Researcher: A proline sits in one of the target's strands, offering a nonpolar ring where most residues have a backbone NH. It belongs to a phage baseplate plug family protein from Arcobacteraceae, possibly just one domain of it, and the binder is a nanobody, numbered sequentially along its chain.

The target is: MIKIPIEADPNQSFPVPFENDLIYISLKYKFSGWYMDIKYGDKARNGIRLCSRVLLLKGLNLPFEIIIDDKGLELDPFSLNCFSDGLFDFNIFEREDMEDIRGYDVR

The starting nanobody is: QVQLVESGGGLVQPGGSLRLSCAASGFTSSINGMAWFRQAPGKEREGVSWLLVSSSGTTYVDSVKDRFTISRHNANNTVYLQMNMLKPEDTAIYYCAAISGNYYSTREDYFDYWGQGTQVTVSS

Predicted structure:
Amino acid sequence: MIKIPIEADPNQSFPVPFENDLIYISLKYKFSGWYMDIKYGDKARNGIRLCSRVLLLKGLNLPFEIIIDDKGLELDPFSLNCFSDGLFDFNIFEREDMEDIRGYDVR
Amino acid sequence: QVQLVESGGGLVQPGGSLRLSCAASGFTSSINGMAWFRQAPGKEREGVSWLLVSSSGTTYVDSVKDRFTISRHNANNTVYLQMNMLKPEDTAIYYCAAISGNYYSTREDYFDYWGQGTQVTVSS
């Protein structure tokens, strides 16, 4: 499980290296929510609303998954600063790390 | 005590190759992010190459892409930077760096551990 620090910037993009390619992540804050576009190889998904404790990449058959940890708040990310203030964690799980995913209360 | 020790720097002609090594020791927790940074005379330090250990993923600044290769040898906990087709603008002090814990970032300010640096000079 790898934690990605998320800045209080309403429009940001960054690569995360994974195996022989890059995970391209674009994040936008709008309408009191965070939204993600993601690309890896020939697979992409756009406009993913960041909701806590869900498999955000379900159905893409990627070798990794992204889960937002709400740290018991029972909220979805709700403000520009909520990640940088430490209220939520943005976590990337390799699917071979299924034990880490089982430690989360996934909706 | 955590230590990162670079080696393999030196003087090389344009078009030549060097292999830098970074030996890591004294870590009590897993290291997920390792990187090479460089600082040329009179310039700010810049990232060169990044390794995410858990995924074996690598990334590079555009100016070194297809010329430099970052790699890791698990048996001796060493990270390498293979530098090919070296240019005078690659002249710099090269630093090995590591992130504490399970974080990944390319930003310099997330790197907690730094080596002393090794000089690479590319000159005819």

How does it meet that proline?

Modeller: The proline is P17, and both CDR2 and CDR3 touch it. CDR3 also runs along the target's K3 and reaches P5 and E7 in a loop. All structures and binding effects here are computed, not measured, and may be mistaken. Each step is compared with the incumbent, the best design so far.

Researcher: Take Y104→I in CDR3. The tyrosine lies against the target's I4, V16 and P17 and makes a backbone hydrogen bond with K3. What happens?

Modeller: The variant comes out behind in the prediction, with no reliable placement on the target. Isoleucine is hydrophobic, but probably too short and branched to cover what the ring covers.

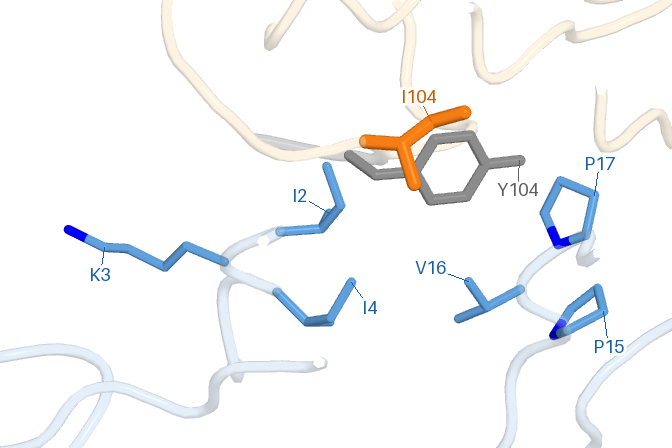
Y104→I overlaid on the earlier pose near the target's I4, V16 and P17, with the old side chain gray, the new one orange and target residues blue. Only one of the repeated predictions is pictured each time, with dashes for its possible hydrogen bonds; some don't hold up in repeat predictions, and the text doesn't count them.

Researcher: In CDR2, S55 hydrogen-bonds to the backbone of the target's P17 and touches F18. What about S55→D?

Modeller: It is expected to be a weaker binder, and its pose is uncertain. A likely cause is the negative charge placed near the target's acidic E19 and E94.

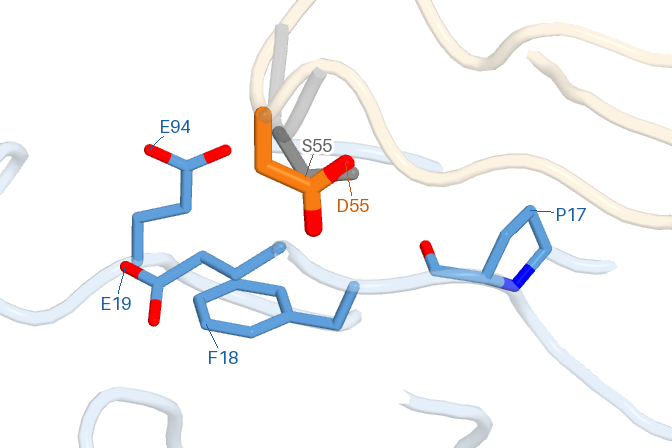
S55→D overlaid on the earlier pose, with the target's P17, F18, E19 and E94.

Researcher: L52, also in CDR2, only grazes the target's I2, V16 and P17. How does L52→V fare?

Modeller: It comes out behind in the prediction and finds no settled pose. Valine may fall short of a nonpolar patch that leucine just reaches.

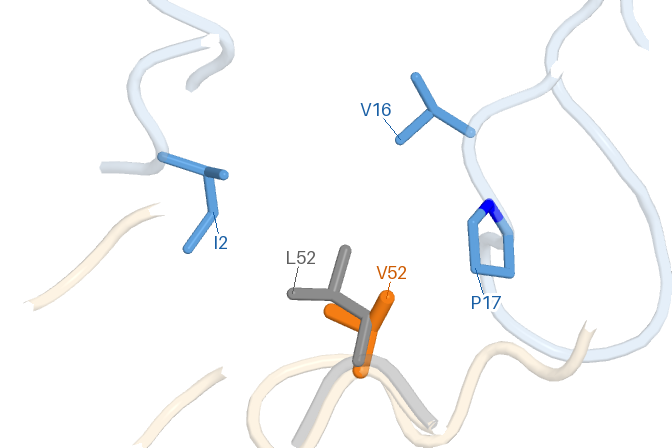
L52→V overlaid on the earlier pose, beside the target's I2, V16 and P17.

Researcher: G57 in CDR2 brushes the target's P17 and E19. And G57→A?

Modeller: Expect a weaker binder, with no dependable pose. Such light contacts don't explain it, though the loop may need a backbone shape that glycine adopts more easily.

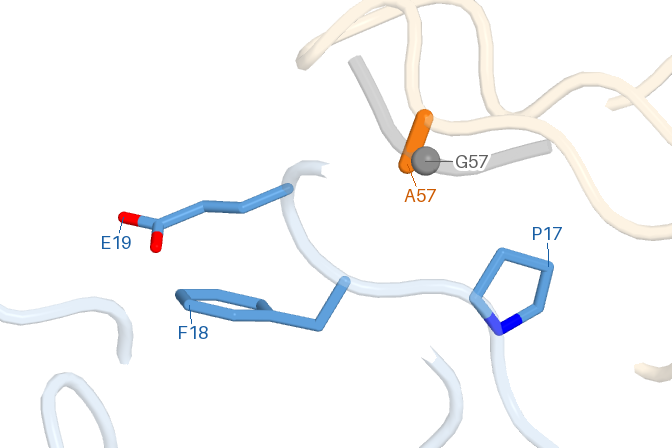
G57→A with the target's P17, F18 and E19.

Researcher: What does L52→F make of that light contact with the target's I2, V16 and P17?

Modeller: Phenylalanine comes out behind in the prediction, its placement unresolved. Since both a smaller and a larger side chain lose, the space seems to suit leucine's size and shape.

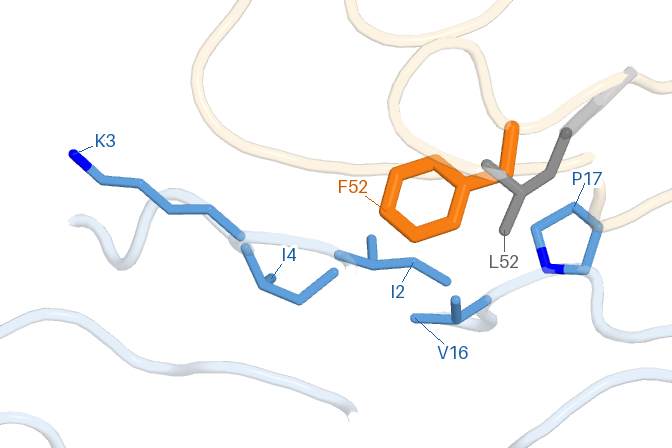
L52→F among the target's I2, K3, I4, V16 and P17.

Researcher: Y110 in CDR3 rests on the target's P5 and hydrogen-bonds to E7. What follows from Y110→G?

Modeller: The result is expected to be a weaker binder, and no trustworthy pose emerges. Glycine has no side chain for either contact and may also loosen the loop.

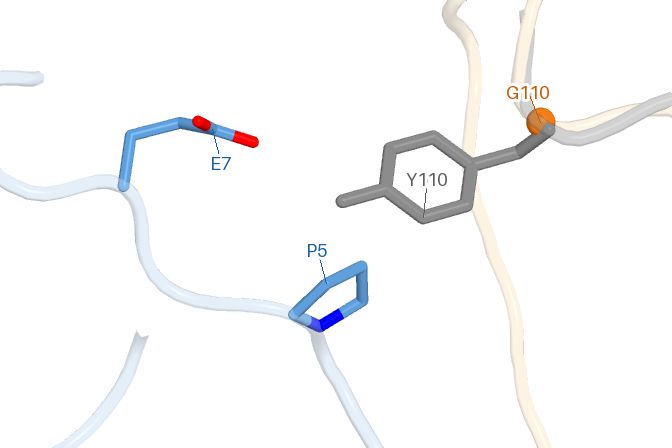
Y110→G overlaid on the earlier pose, with the target's P5 and E7.

Researcher: T59 in CDR2 just skims the target's P17 and L22. How about T59→L?

Modeller: That is expected to be a much stronger binder, and it becomes the incumbent. Leucine nestles against the target's P15, P17 and L22. Proline rings and leucine form a greasy surface, which a longer, wholly nonpolar side chain probably buries better than threonine does.

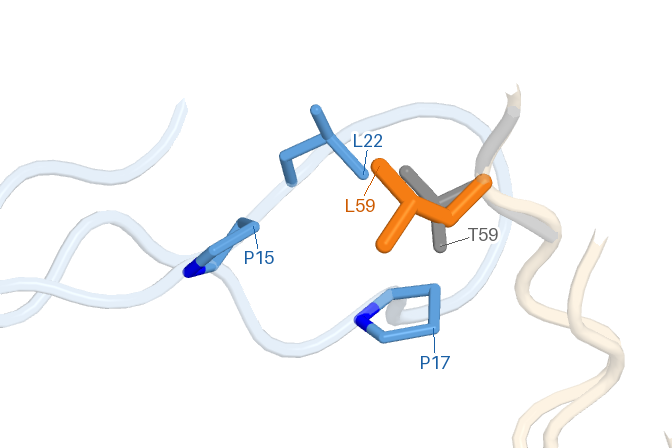
T59→L with the target's P15, P17 and L22.

Researcher: In this incumbent, S55 still bonds to the target's P17 backbone and touches F18, and its own backbone bonds to E19 and E94. What does S55→A do?

Modeller: It comes out ahead in the prediction and is carried forward with L59. Alanine keeps the target's F18 contact and the E19 backbone bond, while the P17 and E94 bonds are absent from this model. The hydroxyl seems dispensable, perhaps because a small nonpolar group costs less to bury beside F18.

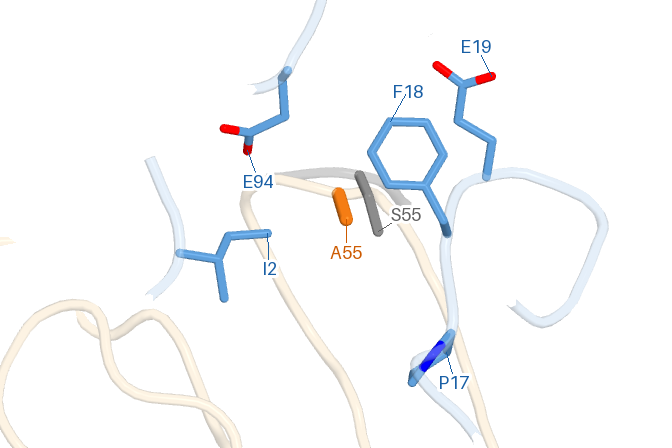
S55→A with the target's I2, P17, F18, E19 and E94.

Researcher: Its neighbour S56 has only a glancing contact with the target's E19. What of S56→G?

Modeller: The variant falls far behind in the prediction and has no reliable pose. The contact can't account for that. With glycine already at binder position 57, another may leave CDR2 too flexible.

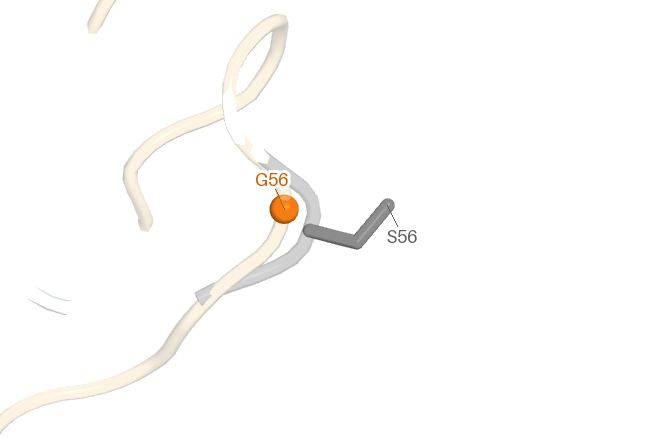
S56→G overlaid on the earlier pose, with no target residue near enough to draw.

Researcher: Y110 now leans on the target's P5 and E7, still hydrogen-bonding to E7. What about Y110→R?

Modeller: Arginine is expected to give a stronger binder, and it joins L59 and A55 in the incumbent. It keeps the contact with the target's P5 and forms a salt bridge with E7, as the binder's R107 does. Its long stem apparently stands in for the ring while its tip adds a complementary charge.

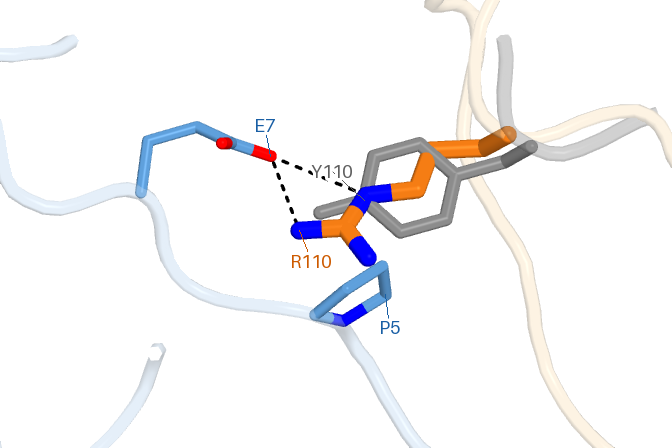
Y110→R with the target's P5 and E7.

Researcher: Here A55 touches the target's F18 and bonds through its backbone to E19 and, in this model, E94. How does A55→I go?

Modeller: It comes out far behind in the prediction. Isoleucine contacts the target's F18 and E94, but both backbone bonds vanish. The binder's L52 also loses P17, S54 loses its bond to E94, and S105 loses P5, although N102 gains a bond to the target's M1 backbone. The added bulk seems to lever the nanobody out of position.

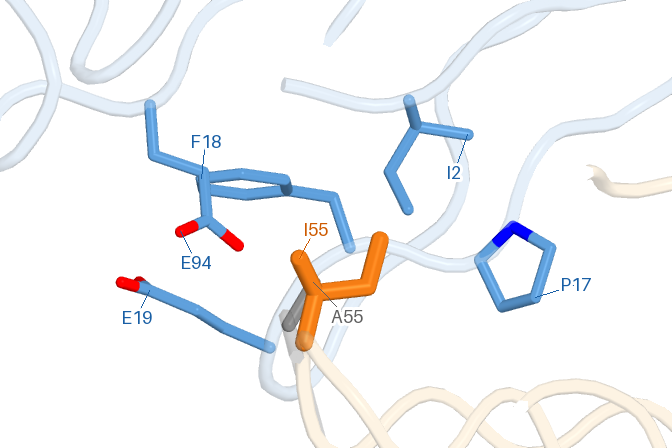
A55→I with the target's I2, P17, F18, E19 and E94.

Researcher: N102 in CDR3 pairs backbone to backbone with the target's K3. And N102→D?

Modeller: It is expected to be a weaker binder. The backbone bond survives, but the binder's Y103 slips off the target's P5. No salt bridge to K3 appears, so the charge may disturb the loop without earning anything back.

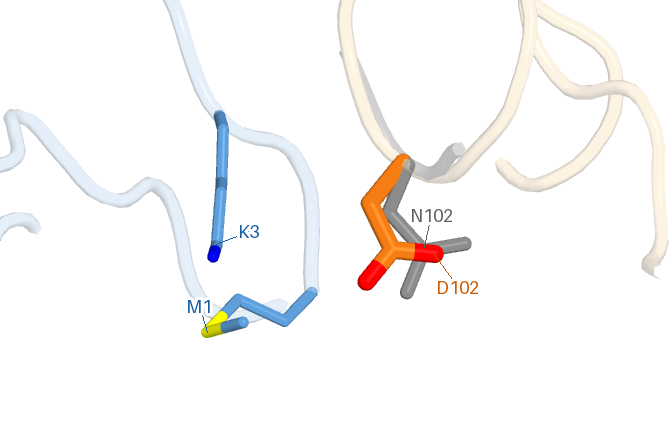
N102→D with the target's M1 and K3.

Researcher: R110 lies on the target's P5 and salt-bridges E7. What happens with R110→S?

Modeller: Serine lands far behind in the prediction, without a credible pose. Together with the glycine result, that suggests the position needs enough length to span the target's P5 and E7.

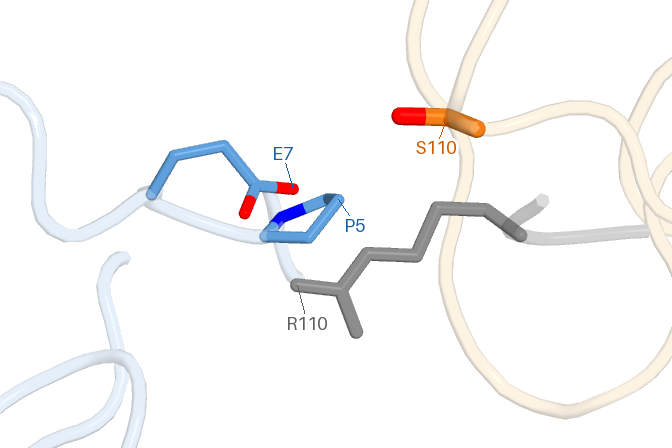
R110→S overlaid on the earlier pose, with the target's P5 and E7.

Researcher: The binder's Y104 still covers the target's I4, V16 and P17 and pairs with the K3 backbone. How does Y104→M compare?

Modeller: It is expected to be a much weaker binder. Methionine holds no consistent contact with the target. As isoleucine also lost, hydrophobicity alone seems insufficient, and the broad, rigid ring probably matters.

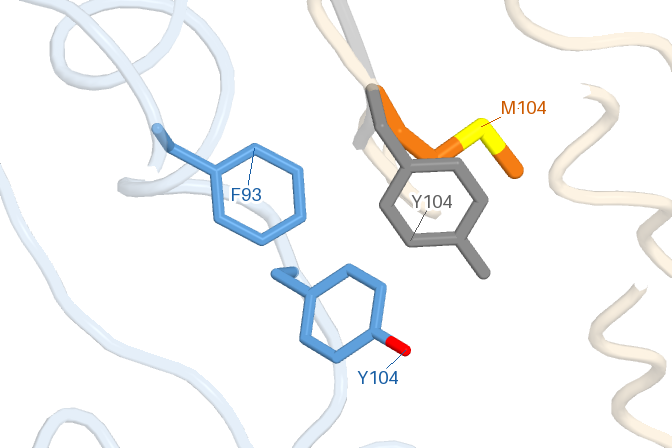
Y104→M with the old binder overlaid on the new pose, showing the target's F93 and the target's own Y104.

Researcher: Y103 in CDR3 sits against the target's K3 and P5. What about Y103→D?

Modeller: That mutation comes out far behind in the prediction, leaving the pose undetermined. Aspartate could in principle attract the lysine, but it probably can't replace a ring lying across that residue's stem and the proline.

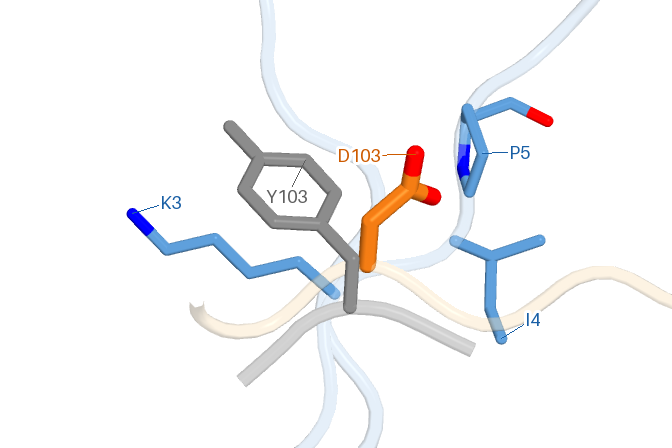
Y103→D overlaid on the earlier pose, with the target's K3, I4 and P5.

Researcher: L59 contacts the target's P15, P17 and L22. What does L59→G bring?

Modeller: A much weaker binder is expected, with no stable placement. Glycine presumably leaves the patch uncovered, which fits leucine's advantage over threonine.

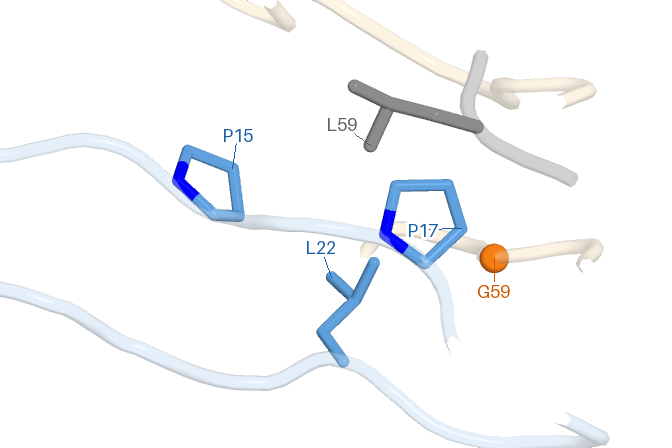
L59→G with the target's P15, P17 and L22.

Researcher: Which design is best overall?

Modeller: The one carrying T59→L, S55→A and Y110→R. It is expected to be a much stronger binder than the start, and its interface is predicted with confidence.

Its sequence is: QVQLVESGGGLVQPGGSLRLSCAASGFTSSINGMAWFRQAPGKEREGVSWLLVSASGTLYVDSVKDRFTISRHNANNTVYLQMNMLKPEDTAIYYCAAISGNYYSTREDRFDYWGQGTQVTVSS

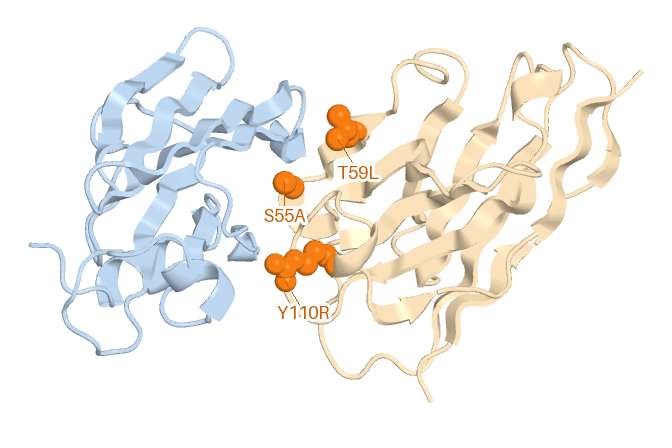
The whole final complex, with the target pale blue, the binder pale orange and the side chains that differ from the start as orange spheres.

Researcher: So what does this target want from a binder?

Modeller: The predictions favor nonpolar cover around the target's P17. That means leucine at binder position 59 for P15, P17 and L22, leucine at 52 for I2 and P17, and tyrosine at 104 for I4, V16 and P17. They also favor tyrosine at 103 across the target's K3 and P5, and a long positive side chain at 110, joining the binder's R107 at E7.

Backbone bonds hold the register in the model, from binder positions 102 and 104 to the target's K3, and from 55 to E19 and E94. Position 55 does best small and uncharged, with S56 and G57 left intact beside it.

The predictions argue against aspartate at binder positions 55, 102 and 103, and against bulk at 55. They also disfavor resizing the leucine at 52, replacing the ring at 104 with an aliphatic chain, or trimming 59 or 110 to a side chain too short to reach the target.